The target was a bacterial protein of the carboxymuconolactone decarboxylase family, possibly a single domain of it. Its binding site combined two loops with the surrounding helices, presenting acidic and basic side chains, exposed backbone and a small leucine patch.

Target sequence: MSDAERTPGFEAGLEVRREVMGDDFVERAFDRARGTDSEALQEFVTEHAWGAVWTRPGLDRRSRSLLNIGMLIALRAENELRGHIRGALRNGLTRTEITEAVIHSAAYCGSPAALAAMRVTQEVLEAELGPA

The starting design was a 66-residue minibinder: MSEEIKKLLEEFRREAEVLHEAGDKAGILDAGAKYVKKFEALAEDPAEVNEASRERMKIEREIKAQ

Structure prediction before any mutation:
Amino acid sequence: MSDAERTPGFEAGLEVRREVMGDDFVERAFDRARGTDSEALQEFVTEHAWGAVWTRPGLDRRSRSLLNIGMLIALRAENELRGHIRGALRNGLTRTEITEAVIHSAAYCGSPAALAAMRVTQEVLEAELGPA
Amino acid sequence: MSEEIKKLLEEFRREAEVLHEAGDKAGILDAGAKYVKKFEALAEDPAEVNEASRERMKIEREIKAQ
């Protein structure tokens, strides 16, 4: 993104996204998008999801991560879920809290969605924390 | 941010420094979760929890840069 296109909202979004998802995650997301059709979408998401929503003081970041996990399970968005499980750990959610959120989703999203989400979740938890 | 939460942040710093020296990345995540729960127990509102969590992550970045 050129300096002429950076906004205060984008800068705030970039900072909070790094705090929640990690510097390496954000760097890779922009590296993959640079020079492709996805670049503008990455900039939009950074400004409008992260800068406009995650910065709001009325809900803490742990709770936002739990809500996001539930929504991503319902959407069957497994690539995004993988990233947000890592972000949840960074935000201070425990292995148990994360797996309970996935179990909870079975009651509202259906067992197939929850089972698929659990596979993704276990992969990330094992990579970050080791075996259960 | 309350003085009690500031003391918790200093405790986290000391624990995270030891874990970082040992190369224990999973331990740093576990410490983060432990201290976020302590922040929640003391904080007046979600904004204070977020501020404390932001400072915790800043401490983690500082330690990794050492």

Binder helix 2 ran from the target's L89 and L129 toward its R62, while helix 3 crossed the target loop at P57 to D60 and continued past target E19, R90 and N91. All structures here were computed, and every binding outcome reflects an assessment of those models rather than a measurement.

Round 1 made the substitution M57H, which left the ranking about level with the starting design. The methionine, on binder helix 3, had rested against target E19 and N91, whereas histidine retained only E19. The N91 contact therefore seemed dispensable from this position. The starting sequence remained the working design.

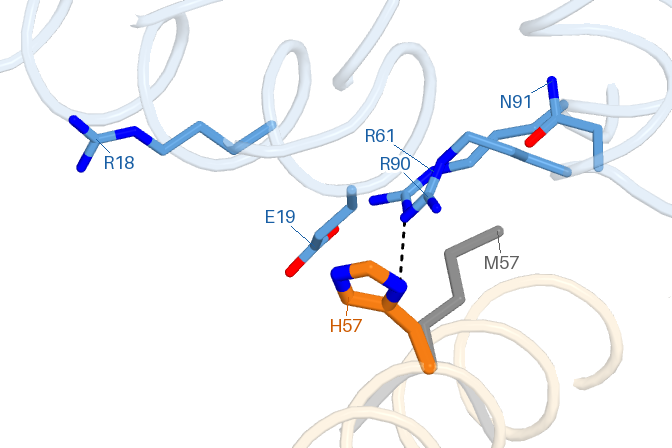
M57H is shown with the old side chain in gray, the new one in orange, and target R18, E19, R61, R90 and N91 in blue. Here and below, any dashes link polar atoms that lie close in one sampled model; a bond that most other predictions lack is treated as absent in the text.

In round 2, R56L ranked lower than the working design. The helix 3 arginine had donated a hydrogen bond to the backbone of target R90, which a leucine side chain cannot do. Losing that bond was a plausible cause, although the variant could not be placed reliably on the target.

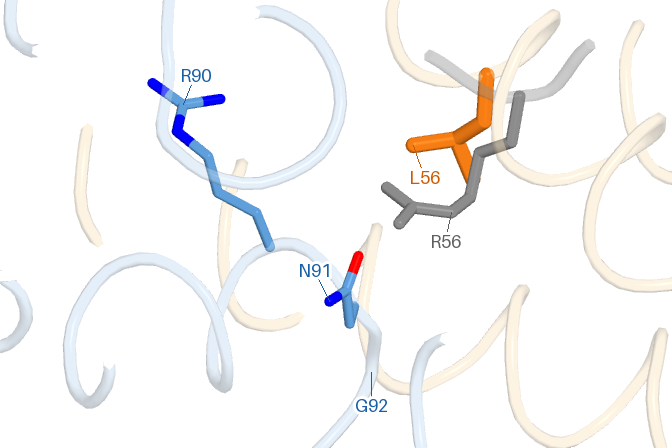
R56L is shown beside target R90, N91 and G92.

Round 3 tried A26K, with no appreciable change in predicted binding. Alanine and lysine both touched target L129 from helix 2. The position apparently had room for a longer side chain but offered the charge no partner, and alanine stayed.

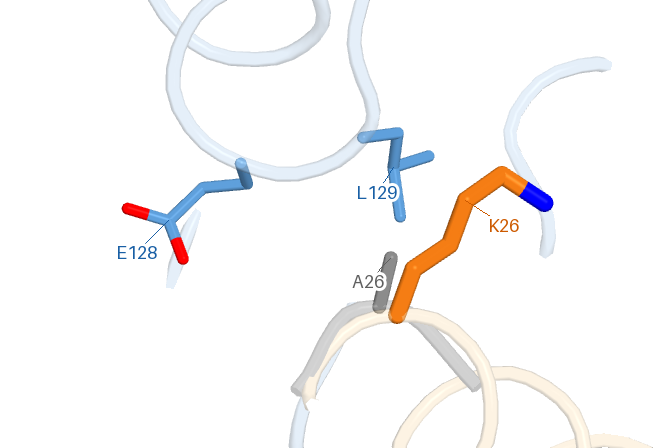
A26K appears with target E128 and L129.

P46A, in round 4, gave a predicted gain and entered the working design. The proline at the start of helix 3 had lain against target G58, L59 and D60. Alanine kept the latter two, and binder N50 stopped packing against target R61. These lost contacts did not explain the gain, though replacing the rigid ring may have let the helix end settle more comfortably against the loop.

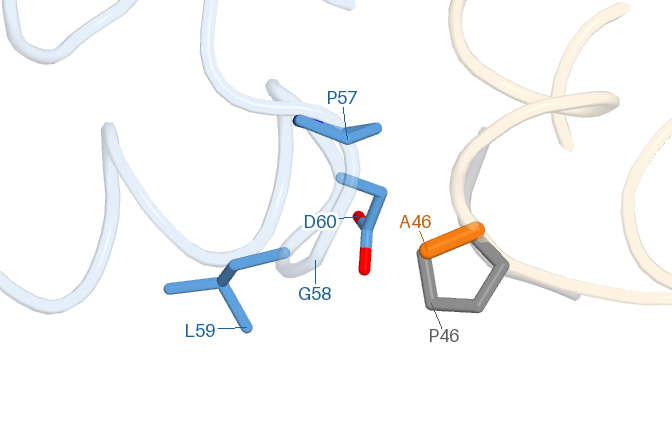
P46A is shown along target P57, G58, L59 and D60.

Round 5 introduced R54A+R56F, and the pair was predicted to bind worse. In the working design, binder R54 formed a salt bridge with target E19 while lying against the like-charged target R61, and binder R56 bonded to the backbone of target R90. Alanine and phenylalanine scarcely reached those partners. A new salt bridge from binder K64 to target D24 evidently did not compensate, and the loss could not be assigned to either helix 3 substitution alone.

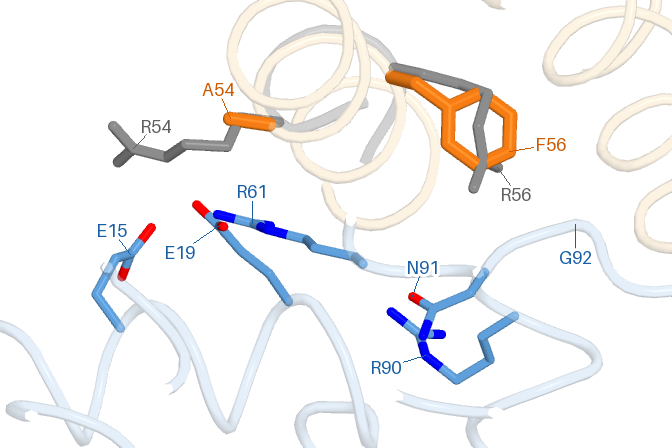
R54A+R56F is shown among target E15, E19, R61, R90 and N91.

In round 6, L29Q ranked far lower. The helix 2 leucine had nestled against target L89 and L129, forming a small hydrophobic cluster in a largely polar interface. With glutamine, the model found no dependable binding arrangement, suggesting that a polar amide was a poor cover for those leucines.

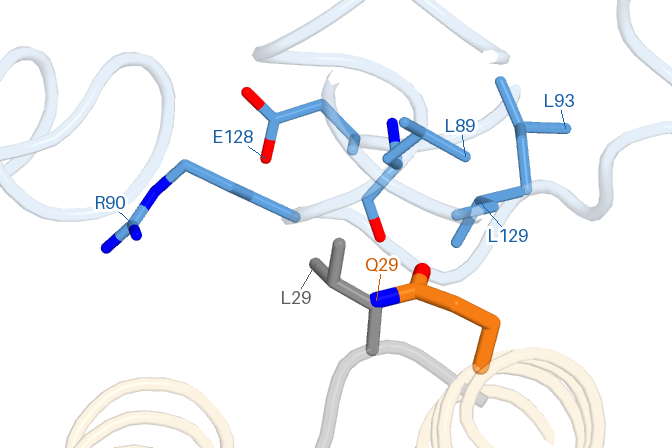
L29Q appears with target L89, R90, L93, E128 and L129.

Round 7 tested L29E at the same position and produced a large predicted loss. Again the binder's placement was uncertain. Setting a carboxylate against target L89 and L129 would mean stripping water from a charged group, so both results pointed to a need for nonpolar contact here. Binder L29 was retained.

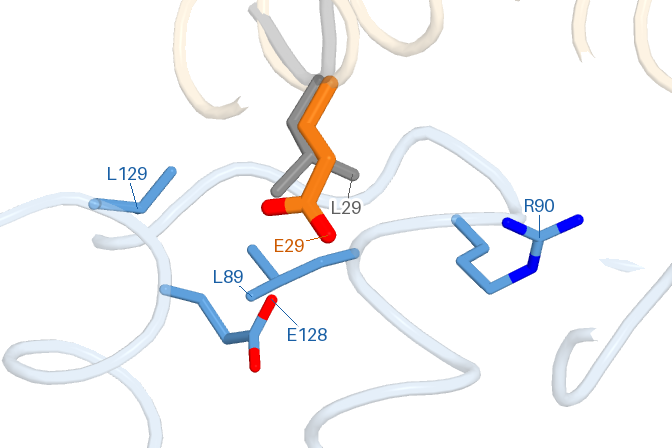
L29E is overlaid on the earlier design's pose, near target L89, R90, E128 and L129.

E40W+N50Y, in round 8, made a far poorer predicted binder. Binder E40 on helix 2 had formed a salt bridge with target R62, and N50 on helix 3 had hydrogen-bonded to the backbone of target L59 and R61. The variant had no trustworthy docked structure. Bulky aromatic rings probably disrupted this close polar fit, but their separate effects were unresolved.

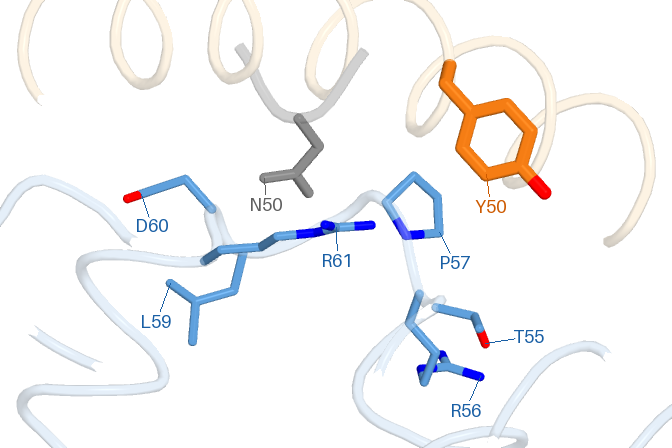
N50Y is overlaid on the earlier design's pose, beside target P57, L59, D60 and R61.

Round 9 brought S53Q, which ranked higher and was carried forward. The helix 3 serine had made no consistent contact with the target, while glutamine reached the backbone of target N91 and formed a hydrogen bond. Its extra length likely let a neutral polar group span a gap that serine could not. The gain came even though binder N50 no longer packed against target D60.

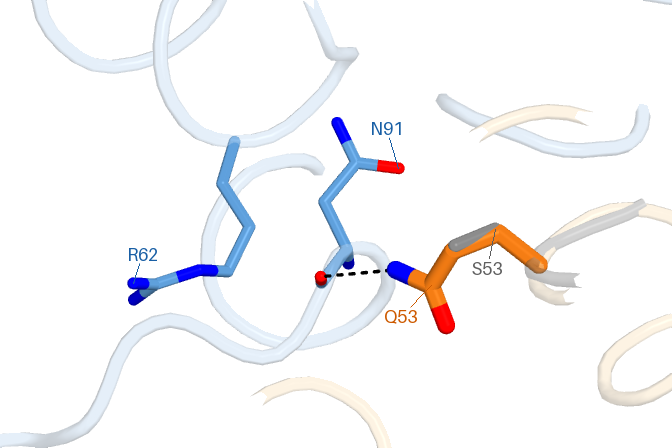
S53Q is shown with target R62 and N91.

In round 10, A31L was predicted to bind far worse. This helix 2 alanine had no persistent target contact, and the variant could not be docked with confidence, so the contacts offered no explanation. One possibility was that the larger leucine disturbed the packing of the binder's own helices.

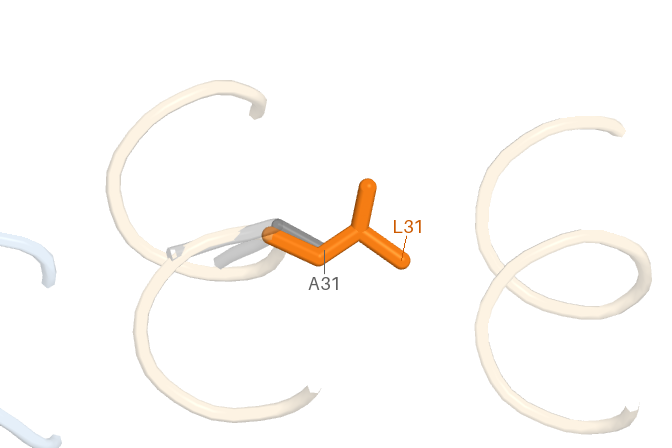
A31L is overlaid on the earlier design's pose, with no target residue near enough to draw.

Round 11 applied V36G+E40Q to helix 2, for a large predicted loss. Valine had sat against target R62 and G92, and glutamate had paired with the charge of that same arginine despite the nearby target D60. Together the substitutions removed a packing surface and a negative charge, and the binding geometry became uncertain. Either change, or both, could have been responsible.

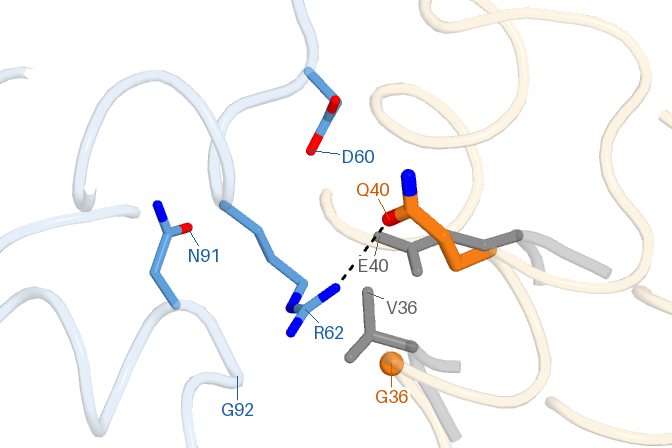
V36G+E40Q appears with target D60, R62, N91 and G92.

With Q53D in round 12, the design ranked lower. Aspartate only grazed target N91, giving up the backbone hydrogen bond made by glutamine. It is shorter and lacks an amide donor, either of which could account for that. Added packing elsewhere, of binder K37 and E40 against target R62 and binder R54 against target R61, did not make up the difference.

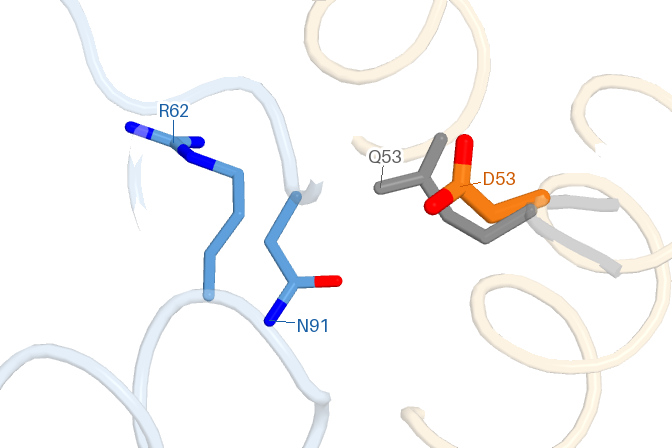
Q53D is shown beside target R62 and N91.

Round 13 combined D30R+M57H and yielded a better predicted binder, so both joined the working design. On helix 2, aspartate had hardly reached target L129, whereas arginine hydrogen-bonded to its backbone. On helix 3, histidine kept methionine's contact with target E19, dropped the one with N91, and bonded to the backbone of target E19 and R90. Binder L29 also gained contact with target R90, and salt bridges formed from binder R61 to target E15 and from binder K64 to target D24. The neutral result for M57H in round 1 hinted that D30R mattered, but the background had changed and D30R was not tested alone.

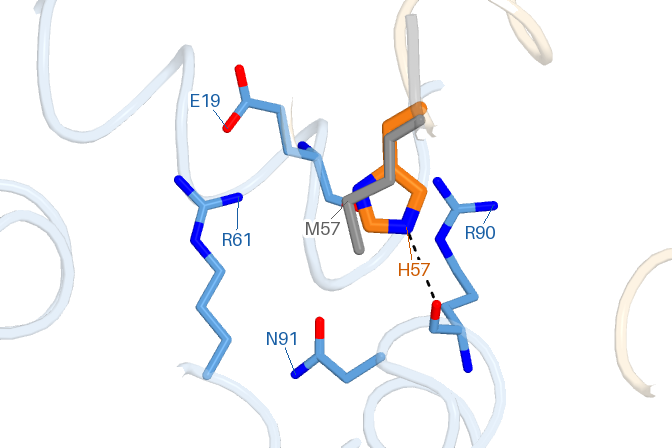
M57H is shown among target E19, R61, R90 and N91.

Round 14 repeated Q53D on this new working design, where it ranked far lower. The hydrogen bond to the backbone of target N91 disappeared again, this time along with the salt bridge between binder K64 and target D24. Binder K37 was no longer close to the like charge of target R62, but that did not rescue the variant. A loss in both backgrounds strengthened the case for glutamine.

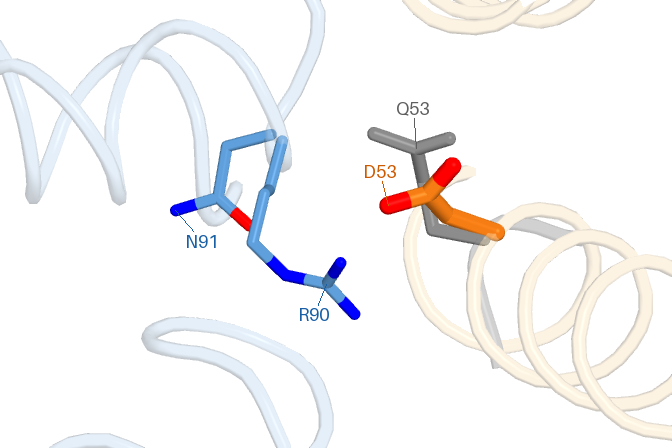
Q53D appears next to target R90 and N91.

In round 15, E40W+H57L was predicted to bind much worse. Tryptophan lay against target D60, removing the clash of negative charges there but also the salt bridge to target R62. Leucine still touched target E19 but made none of histidine's hydrogen bonds. Binder L29 also lost target R90, and binder R61 lost its pairing with target E15. Nonpolar contact seemed a poor exchange for these polar interactions, although neither substitution was isolated.

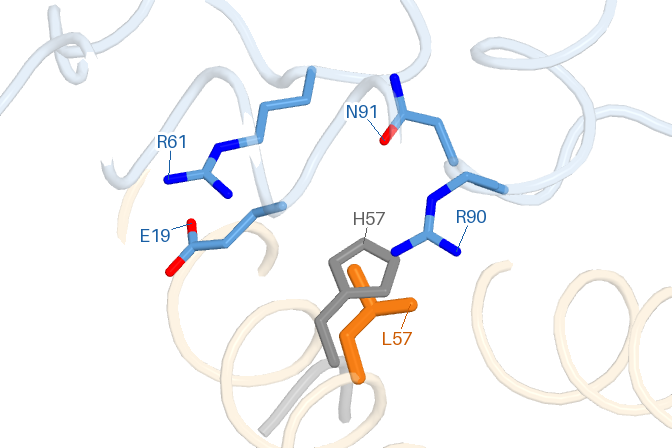
H57L is shown with target E19, R61, R90 and N91.

R54E, in round 16, led to a large predicted loss. Arginine had rested against target E19 while tolerating the nearby positive charge of target R61. Glutamate still lay against E19, now placing two acids together, and their repulsion was a likely cause. The hydrogen bond from binder N50 to the backbone of target L59 was also lost, as was the bridge from binder K64 to target D24.

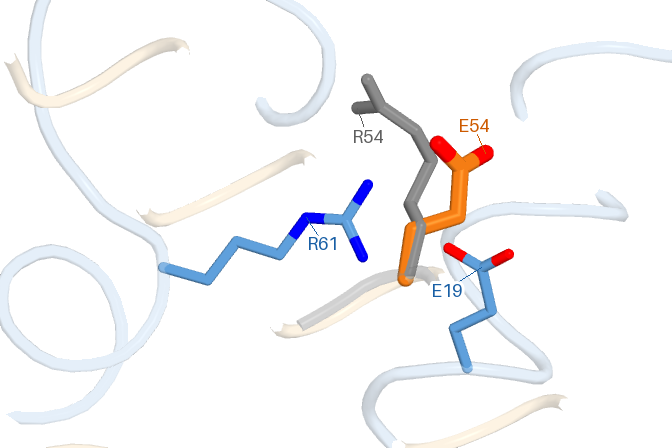
R54E is shown near target E19 and R61.

Round 17 tested V36G alone, and it ranked far below the working design. Glycine kept neither of valine's contacts with target R62 and G92. Binder V49 picked up target D60, while binder K64 lost its bridge to target D24 and approached the like-charged target R90. Removing valine was thus enough for a large loss without E40Q, probably because glycine left a gap at the interface and also favors helices poorly.

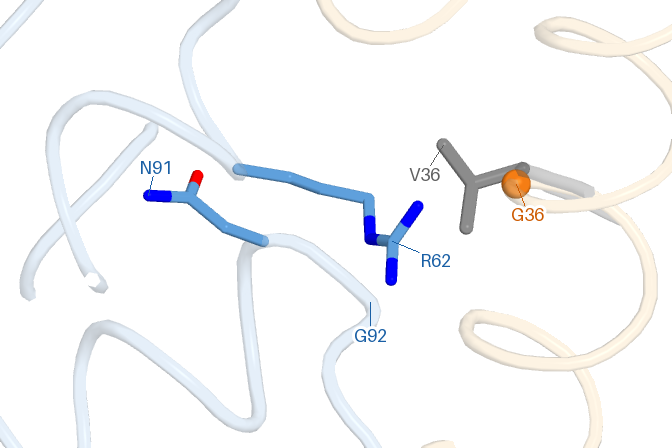
V36G appears with target R62, N91 and G92.

In round 18, R54S+E60L was predicted to bind better, and both helix 3 substitutions were kept. Serine hydrogen-bonded to target E19 and R61, so a small neutral group engaged both opposite charges without repelling either. Binder E60 had only brushed target R90, and leucine made no lasting target contact. Binder Q53 gained packing against target R61, while V36 lost target G92 and H57 lost its bond to the backbone of target R90. Serine offered the more visible explanation, but leucine might have helped by stabilizing the helix, and the gain belonged to the pair.

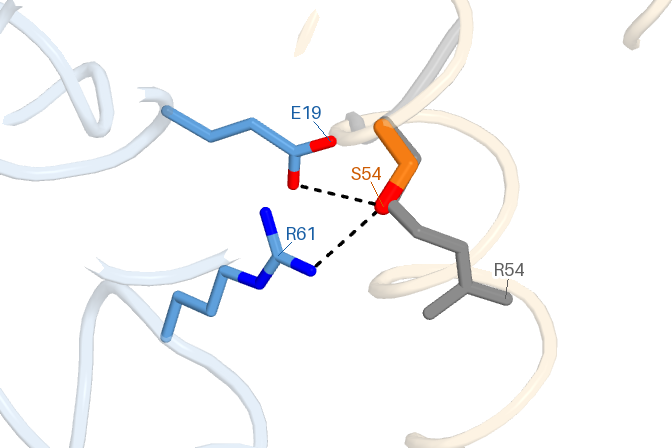
R54S is shown beside target E19 and R61.

Round 19 introduced H57K, which ranked lower and was not kept. Histidine by then simply lay against target E19. Lysine preserved that contact and added hydrogen bonds to the backbone of target E19 and R90, but binder Q53 lost its packing against target R61 and binder K64 its bridge to target D24. The local bonds may have come at the expense of the fit elsewhere along helix 3.

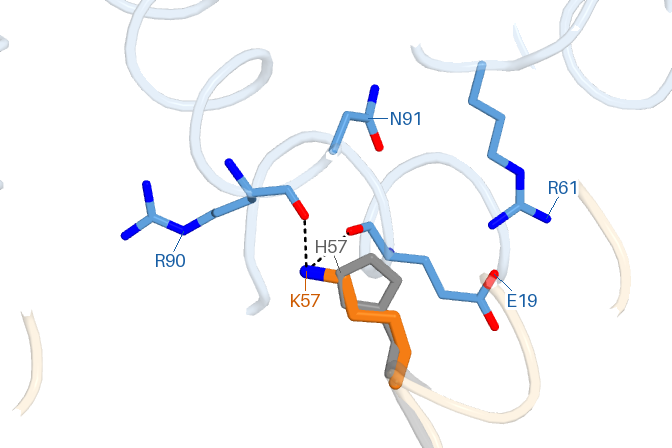
H57K appears among target E19, R61, R90 and N91.

The best design overall came from round 18 and carried D30R+P46A+S53Q+R54S+M57H+E60L. It ranked far above the start, and its interface was predicted with confidence.

Final sequence: MSEEIKKLLEEFRREAEVLHEAGDKAGILRAGAKYVKKFEALAEDAAEVNEAQSERHKILREIKAQ

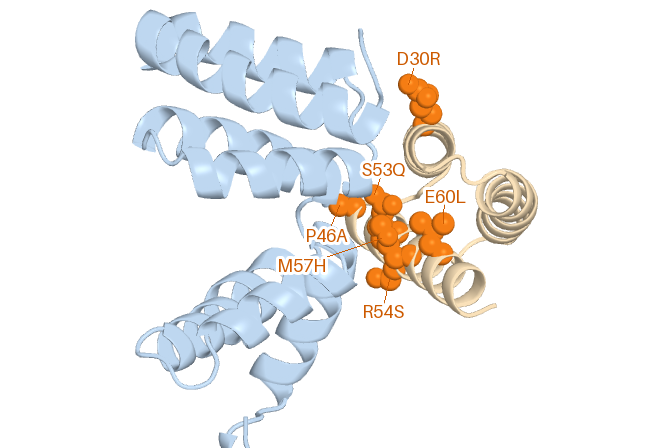
The whole final complex is shown with the target in pale blue, the binder in pale orange, and side chains that differ from the start as orange spheres.

On binder helix 2, the predictions favored a hydrophobic leucine at 29 against target L89 and L129, and valine at 36 against target R62. They also supported an acid at 40 to pair with that arginine, though E40 was only ever changed alongside another residue. Binder R30 reached the backbone of target L129 as part of a favorable pair, and the untested K37 bridged to target E97. Position 26 tolerated lysine, whereas position 31 fared much better as alanine than as leucine.

On helix 3, the predictions favored alanine over proline at 46 and polar side chains able to reach exposed target backbone: binder N50 for target L59 and R61, Q53 for target N91, and R56 for target R90. The evidence was clearest for Q53, while N50 was never varied alone. The best design placed a small neutral hydrogen-bonding residue at 54 between target E19 and R61, and histidine at 57 against target E19. Its basic residues at 61 and 64, both untested, faced target E15, D23 and D24. The changes to avoid, by these predictions, were polar or charged residues at 29, glycine at 36, acids at 53 or 54, lysine at 57, and hydrophobic replacements for the polar side chains that held target R62 and the nearby backbone.